Designing an antibody Fv against a gammaproteobacterial periplasmic protein

The target is a periplasmic protein from Gammaproteobacteria, possibly one domain of it, whose residues carry no prefix below: MNQSILFPELEQWQAPSSTITFPAMVNGFQVTCAIRQADLQVLAARVGAEEGHQAPLTLFQALRWQLEEYAEREIIDDAYDDQGWVWISACER

The starting Fv, numbered sequentially along its heavy (H:) and light (L:) chains, is: VH: QVQLVQSGAEVKKPGASVKVSCKASGYRFLLYFMHWVRQAPGQGLEWIGEFLPLFDYTNYNEKFKSKATMTVDTSTNTAYMELSSLRSEDTAVYYCASETVLPSEPPGRYWGQGTLVTVSS VL: DIQMTQSPSSLSASVGDRVTITCSASSSVNSLYWYQQKPGKAPKLLIYDASSLQSGVPSRFSGSGSGTDYTFTISSLQPEDIATYYCQQLDTNSWTFGQGTKVEIK

Predicted structure:
């Protein structure tokens, strides 16, 4: 599979939905990737990356490599939601 | 639907090694722990360890750290466990079991069918 | 490490009897799981979080307890309940199983 997938460091906290969004550039087109704060906190706790109470963006940045790797895999598998977003979630679509 | 399909039974001599596979389907492989559990004939269940593919995170039962090596192949959604320096007391059924790291289902819901490893002279 | 001790190790009861199995942890745990294992089969989850019944599991199975002491009950033993039952904790760095309780029909 010959795809160009890049992740600019442009993550944003979306307070109304308690969500972090971050872009991926897929063959030059922007795709929105997202993770809910609650899921990020659970993931961090299980792998020992949580050091108490952290701001959502700080926690994202600590796990950036793995979160981008997961999003990349979802993009390769064409796993977009109805609005073209890629979610970091354990739920099947 | 979630499925964990393990490799077939193995017969080995003492001192050899064996690699058991567990192919996963029906869930997001990168975000599930894969656990390994063994059961010697007529005995209880012993936890060997867990692997979380996304983080290349391993956590071994101390008893098995020098015996077992867990790996994954994310391109085939397959977990492996290699047992080294086999002895007769390593004869057991070896199970894989999956656990989601993000909340959706209880741990221990999905198990492979088991792989019998027999170590005999 | 937390050790899990089940009692009894084996039991024999008649169809319709109430069966009770206990599981004691060497230190407090937040949740406990119960499995049924029939010969030649993988363990099957029956009870999670001490008292929650897994989907598709008959209501004659139940669990209770907290801290270090947990109880698993079959309210009316059926022939298909012949199996070995295991408790399990997973609160700490590892999965720990009880030694198992073999249940037989008289």
């Amino acid at each position: 599979m010959n795809q160009s997938i890049l992740f600019p460091e442009l993550e944003q906290w979306q307070a109304p939905s308690s969500t972090i969004t971050f872009p991926a550039m897929v063959n030059g087109f922007q795709v929105t990737c997202a993770i809910r704060q609650a899921d990020l906190q659970v993931l961090a706790a299980r792998v020992g990356a949580e050091e108490g109470h952290q701001a959502p963006l700080t926690l994202f940045q600590a796990l950036r490599w793995q979160l981008e790797e997961y999003a990349e895999r979802e993009i390769i598998d064409d796993a977009y939601d109805d609005q073209g977003w890629v979610w970091i979630s354990a739920c099947e679509r | 639907q979630v499925q964990l399909v393990q490799s077939g039974a193995e017969v080995k001599k003492p001192g050899a090694s064996v690699k058991v596979s567990c192919k996963a389907s029906g869930y997001r492989f990168l975000l599930y722990f894969m656990h390994w559990v063994r059961q010697a004939p007529g005995q209880g269940l012993e936890w060997i360890g867990e692997f979380l593919p996304l983080f290349d995170y391993t956590n071994y039962n101390e008893k098995f750290k020098s015996k077992a090596t867990m790996t994954v192949d994310t391109s085939t959604n397959t977990a492996y466990m290699e047992l080294s320096s086999l002895r007769s007391e390593d004869t057991a059924v070896y199970y894989c079991a999956s656990e989601t790291v993000l909340p959706s289902e209880p741990p221990g819901r999905y198990w492979g069918q088991g792989t019998l490893v027999t170590v005999s002279s | 490490d937390i050790q899990m001790t089940q009692s009894p190790s084996s039991l024999s009861a008649s169809v319709g009897d109430r069966v009770t199995i206990t599981c004691s942890a060497s230190s407090s745990v937040n949740s406990l799981y119960w499995y049924q294992q029939k010969p030649g089969k993988a363990p099957k989850l029956l009870i999670y979080d001490a008292s929650s019944l897994q989907s598709g599991v008959p209501s004659r199975f139940s669990g209770s307890g907290s801290g270090t002491d947990y109880t698993f009950t079959i309210s009316s033993l059926q022939p298909e309940d012949i199996a070995t039952y295991y408790c399990q904790q997973l609160d700490t760095n590892s999965w720990t199983f009880g030694q198992g309780t073999k249940v037989e029909i008289k």

Every structure and binding outcome described here is a computational prediction, not a measurement.

Variant 1. What happens with H:F33D in CDR-H1 and H:L54F in CDR-H2? Result: Predicted binding is much weaker. In the parent, H:Phe33 lies against Arg46 and H:Leu54 against Gln66 and Tyr70, all on target helices. The variant cannot be placed reliably, so its contacts are unknown. Aspartate could pair with arginine, but it lacks the ring's broad surface, and phenylalanine may be too bulky at H:54.

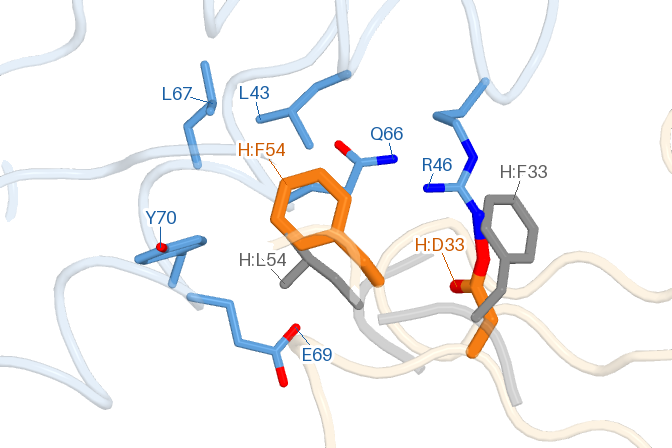
H:L54F and H:F33D are shown near Arg46, Gln66 and Tyr70, with old side chains gray, new ones orange and target residues blue. Each close-up shows one of several predicted models, with close polar atoms joined by dashes; a bond that most other predictions lack is treated as absent in the text.

Variant 2. How does the Fv fare with H:F33Y and, in CDR-H2, H:F55V? Result: Predicted affinity is far lower, and no dependable pose emerges. The parent's H:Phe55 covers a largely hydrophobic patch formed by Leu43, Val47, Leu63 and Gln66. Valine is probably too short to span it, although the hydroxyl added at H:33, beside Arg46, may also contribute.

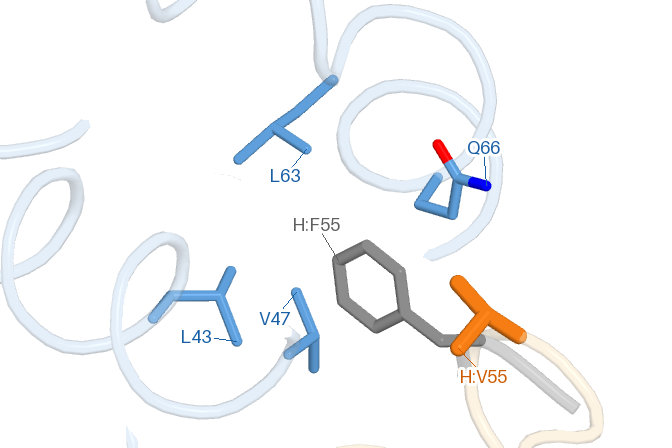
H:F55V is shown with Leu43, Val47, Leu63 and Gln66, the variant laid onto the parent's pose.

Variant 3. What do two lysines, H:L54K and H:P103K in CDR-H3, do? Result: The variant is predicted to bind more weakly, with an uncertain placement. The parent's H:Leu54 touches Gln66 and Tyr70, and H:Pro103 touches Val42. Charged groups are costly to shield from water and may suit these uncharged neighbors poorly.

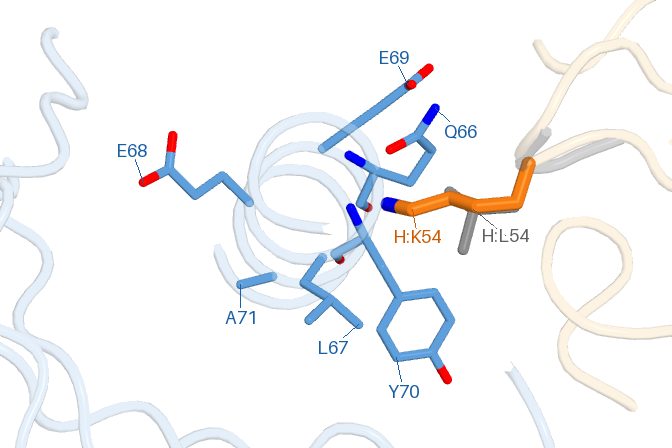
H:L54K is shown near Gln66, Glu69 and Tyr70, the variant overlaid on the parent's pose.

Variant 4. What follows from H:E99Y and H:T100S, side by side in CDR-H3? Result: Predicted affinity drops sharply, and the model settles on no reliable complex. In the parent, H:Glu99 joins H:Glu50 of CDR-H2 in forming salt bridges to Arg46, while H:Thr100 only grazes Arg46 and Ala90. Tyrosine cannot supply the negative charge, which makes H:E99Y the likelier cause.

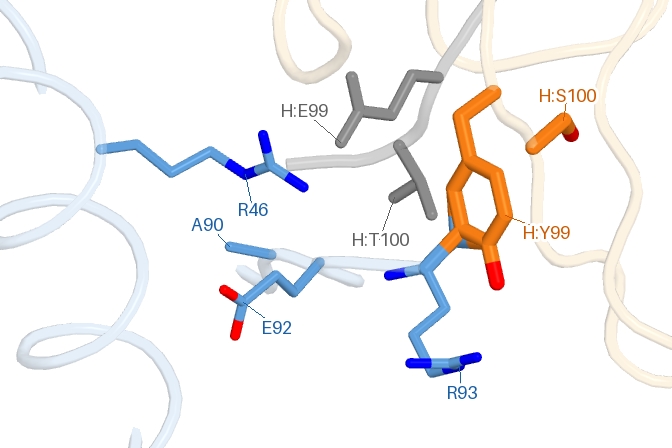
H:E99Y and H:T100S are shown with Arg46, Ala90, Glu92 and Arg93.

Variant 5. What is the effect of H:L54S together with H:L102V in CDR-H3? Result: Binding is predicted to be much weaker. The parent's H:Leu102 reaches from helical Asp39 and Val42 to Ser89 and Ala90 in a target loop. The variant's pose is unresolved, but shortening this side chain and the one against Tyr70 plausibly removes nonpolar contact in two places.

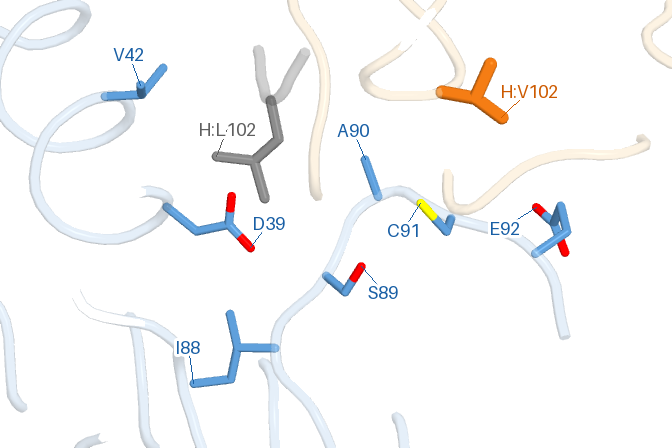
H:L102V is shown with Asp39, Val42, Ser89 and Ala90, the variant placed on the parent's pose.

Variant 6. How does the pair H:F55P and H:L102R behave? Result: Predicted affinity is much lower, with no trustworthy pose. Proline removes the ring from the patch around Leu43 and Val47 and constrains the CDR-H2 backbone. Arginine might pair with Asp39, but it brings a large charged group to where leucine meets Val42 and Ala90.

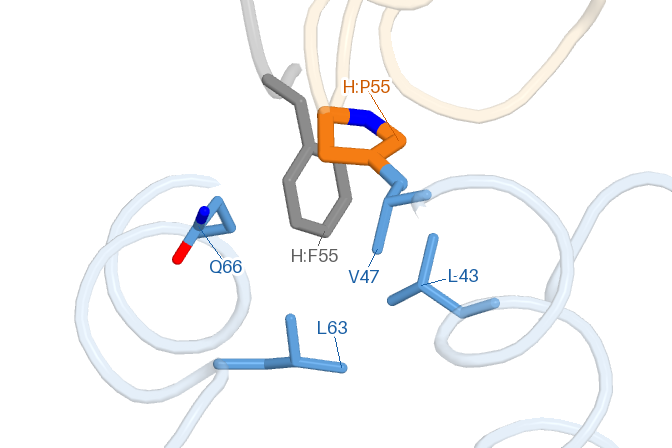
H:F55P is shown with Leu43, Val47, Leu63 and Gln66.

Variant 7. What about two glutamates in CDR-H3, H:T100E and H:V101E? Result: Predicted binding is weaker, and the docking is uncertain. In the parent, H:Val101 rests against Leu43 and Arg46, which H:Thr100 just brushes. Arg46 already has two acidic partners, so more may repel one another, and glutamate is a poor match for Leu43.

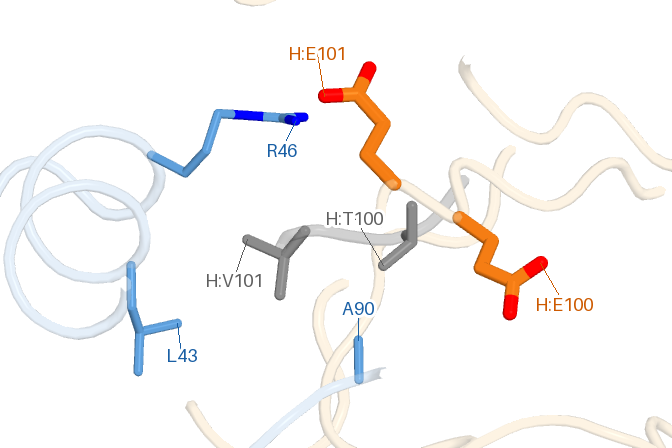
H:V101E and H:T100E are shown with Leu43, Arg46 and Ala90, the variant superposed on the parent's pose.

Variant 8. Where do H:L31G in CDR-H1 and H:L102I lead? Result: Predicted affinity falls a long way, leaving no credible pose. The parent's H:Leu31 contacts Tyr70, Ser89 and the strand residue Ile88, and glycine has no side chain to do this. Isoleucine keeps H:102 hydrophobic, but its branch next to the backbone may alter the fit.

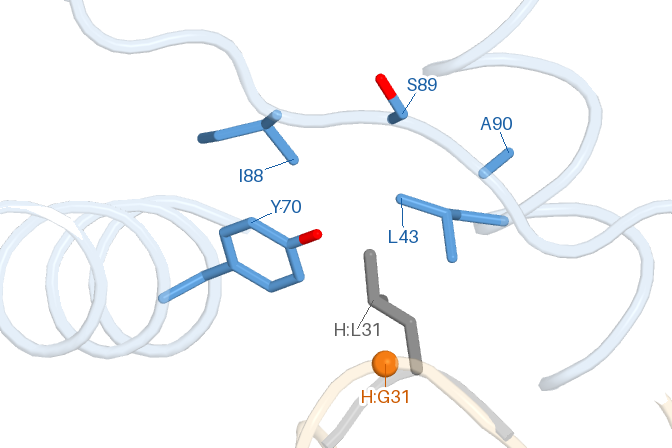
H:L31G is shown with Tyr70, Ile88 and Ser89.

Variant 9. What comes of H:Y27R in CDR-H1 and H:P103L? Result: Predicted binding is stronger, and this variant becomes the parent. H:Tyr27 hardly reached Glu92, whereas H:Arg27 forms salt bridges with Glu74 and Glu92. H:Leu103 contacts Ala90, where proline contacted Val42. H:Arg28 gains contact with Tyr70 and Ala90, including a hydrogen bond to the Ala90 backbone, while H:Val101 leaves Arg46 and H:Leu102 leaves Ala90. Charge pairing or a more adaptable CDR-H3 could explain the gain, but the two are not separated.

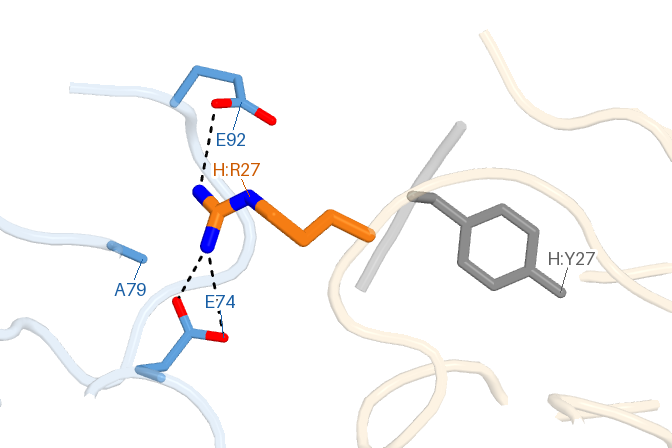
H:Y27R is shown with Glu74, Ala79 and Glu92.

Variant 10. How does the parent respond to H:F33W and H:T100F? Result: The variant is predicted to bind far more weakly and has no well-defined pose. In the parent, H:Phe33 sits against Arg46 and H:Thr100 skims Ala90. Two larger side chains may crowd the interface or distort the loops.

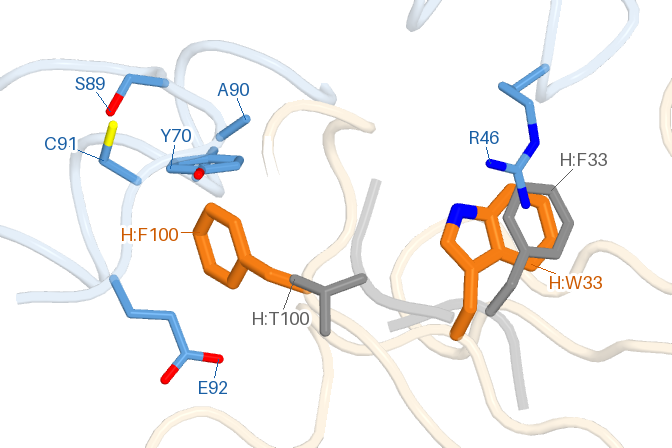
H:T100F and H:F33W are shown with Arg46, Tyr70 and Ala90.

Variant 11. What changes with H:F55T and H:L102Q? Result: Predicted affinity is lower. H:Thr55 keeps Gln66 but loses Leu43, Val47 and Leu63. H:Gln102 exchanges leucine's contacts with Asp39, Val42 and Leu43 for a hydrogen bond to Ser89 and contact with Cys91. Elsewhere, H:Tyr32 bonds to Glu92 and H:Leu31 gains Ile88 and Ser89, while H:Arg28 loses its bond to Ala90. The new contacts apparently do not repay the hydrophobic coverage lost along the helices.

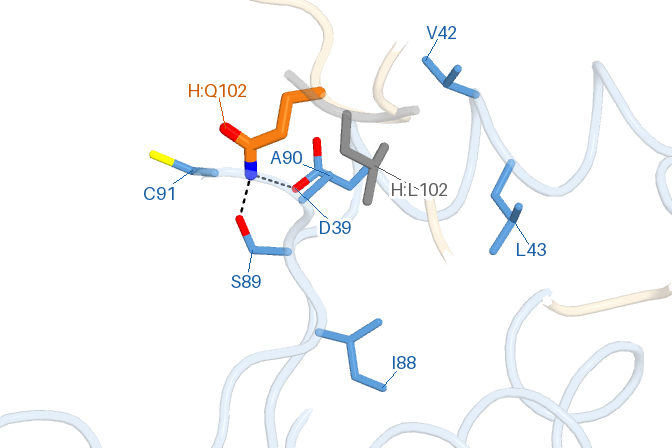
H:L102Q is shown with Asp39, Val42, Leu43, Ser89 and Cys91.

Variant 12. What do H:Y32A in CDR-H1 and H:G108K in CDR-H3 bring? Result: Predicted binding is much stronger, and both mutations pass into the new parent. Neither H:Tyr32 nor H:Gly108 had a consistent target contact, and H:Ala32 has none either. H:Lys108, however, donates a hydrogen bond to the Ala90 backbone. H:Leu103 now meets Ala38 and Val42 and bonds to Asp39 through its own backbone, while H:Leu102 gives up Val42 and Leu43, and H:Arg28 gives up Tyr70. The lysine may anchor CDR-H3, and removing the tyrosine may give the loops room to settle.

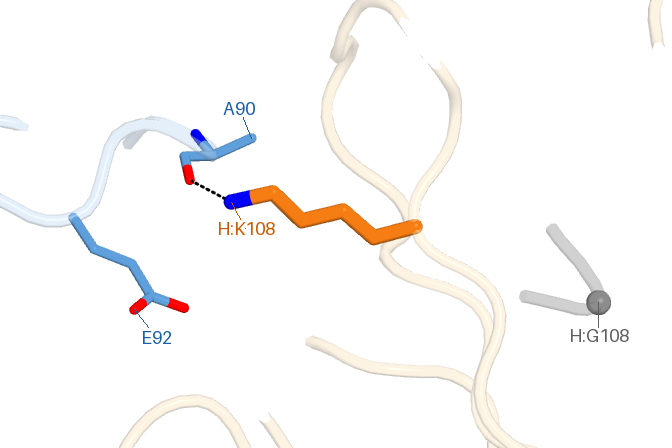
H:G108K is shown with Ala90 and Glu92, the previous binder laid onto the new pose.

Variant 13. What happens when valine enters through H:L31V and, in CDR-H2, H:Y57V? Result: Predicted affinity is far lower. H:Leu31 spans Leu43 and Tyr70, but valine reaches only Tyr70. H:Val57 retains the tyrosine's contact with Val47. H:Arg28 and H:Lys108 lose hydrogen bonds to the backbone of Ser89 and Ala90, respectively, and H:Leu102 loses Ile88. The shorter side chains may shift the Fv enough to loosen its hold on that loop.

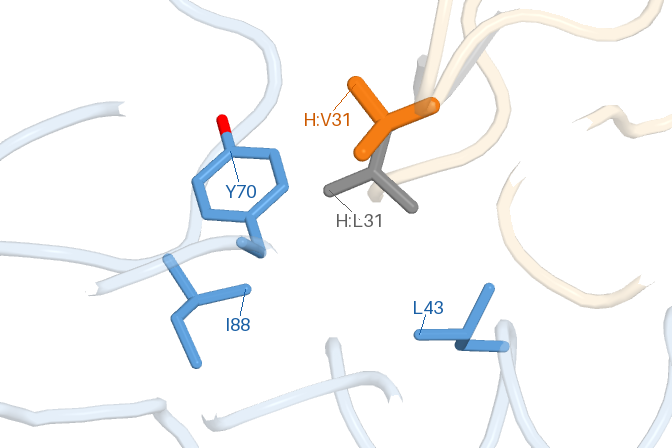
H:L31V is shown with Leu43, Tyr70 and Ile88.

Variant 14. How do the reversion H:R27Y and the mutation H:T100V play out? Result: Predicted affinity is higher, making this the parent. H:Arg27 had a salt bridge to Glu74 and contact with Ala79, whereas tyrosine only grazes Glu92. H:Val100 touches Ala90 more lightly than threonine did. H:Arg28 gains close contact with Glu74 but loses bonds to the backbone of Ser89 and Cys91. These contacts do not explain the improvement, though it shows that the salt bridge from H:27 is dispensable in this model.

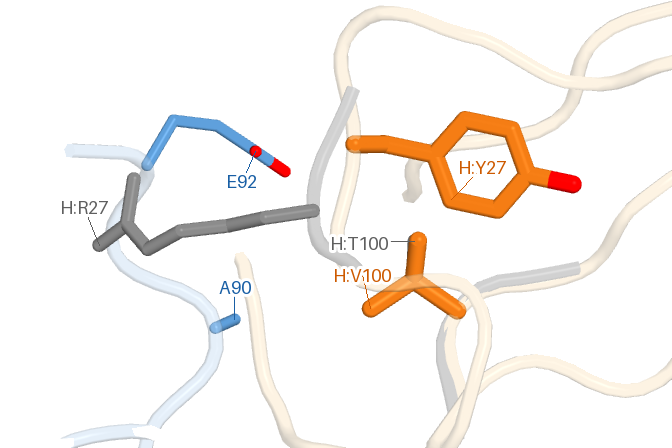
H:R27Y and H:T100V are shown with Ala90 and Glu92, the previous binder overlaid on the new pose.

Variant 15. What is the outcome of H:L30E in CDR-H1 with L:L90Q in CDR-L3? Result: Predicted binding is much weaker. H:Glu30 forms a salt bridge with Arg73 in place of leucine's packing against Tyr70 and Arg73, and L:Gln90 scarcely meets Arg46, which L:Leu90 lay against. H:Arg28 and H:Leu31 gain contact with Ala90, but H:Val101 loses Leu43, H:Leu102 loses Ile88 and H:Lys108 loses its bond to Ala90. The salt bridge seems a poor trade for the nonpolar surface of two leucines.

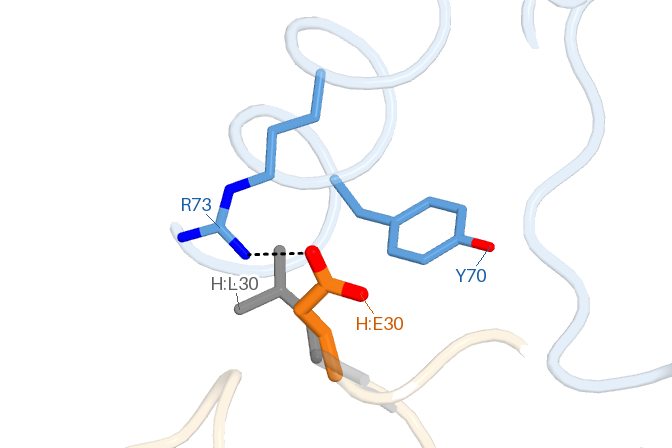
H:L30E is shown with Tyr70 and Arg73.

Variant 14 is the best design overall, with a confidently modelled interface and far stronger predicted binding than the start. It carries H:Y32A, H:T100V, H:P103L and H:G108K, and its sequence is: VH: QVQLVQSGAEVKKPGASVKVSCKASGYRFLLAFMHWVRQAPGQGLEWIGEFLPLFDYTNYNEKFKSKATMTVDTSTNTAYMELSSLRSEDTAVYYCASEVVLLSEPPKRYWGQGTLVTVSS VL: DIQMTQSPSSLSASVGDRVTITCSASSSVNSLYWYQQKPGKAPKLLIYDASSLQSGVPSRFSGSGSGTDYTFTISSLQPEDIATYYCQQLDTNSWTFGQGTKVEIK

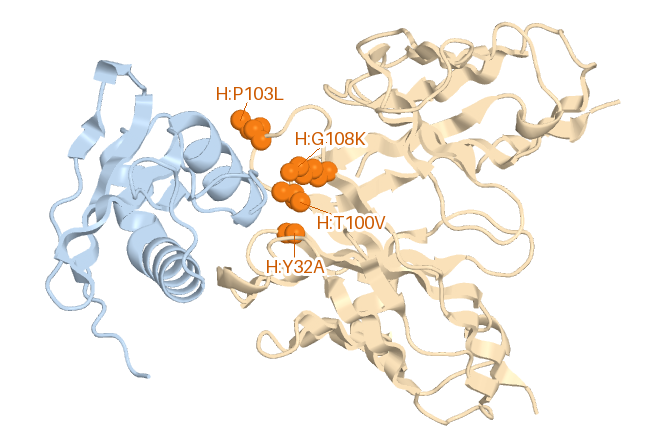
The final complex is shown with the target pale blue, the binder pale orange and side chains that differ from the start as orange spheres.

What does this target want from a binder? Mutations always came in pairs, so preferences at single positions are inferences. The predictions favor broad hydrophobic coverage of the helices: H:Phe55 over Leu43, Val47 and Leu63, leucines at H:30, H:31 and H:54 around Tyr70, and H:Val101 against Leu43. They favor keeping Arg46 paired with H:Glu50 and H:Glu99 and flanked by H:Phe33 and L:Leu90, and they retain H:Arg28 opposite Glu74.

In CDR-H3, the favored design has H:Leu102 between Asp39 and the stretch from Ile88 to Ala90, H:Leu103 against Ala38 and Val42, and H:Lys108 bonded to the Ala90 backbone. It also has alanine at H:32 and valine at H:100, which make little or no target contact.

The predictions argue against shrinking the hydrophobic anchors or making them polar, adding bulk at H:33 and H:100 together, and crowding more acids near Arg46. They give no support to trading a well-packed leucine for a new salt bridge or hydrogen bond.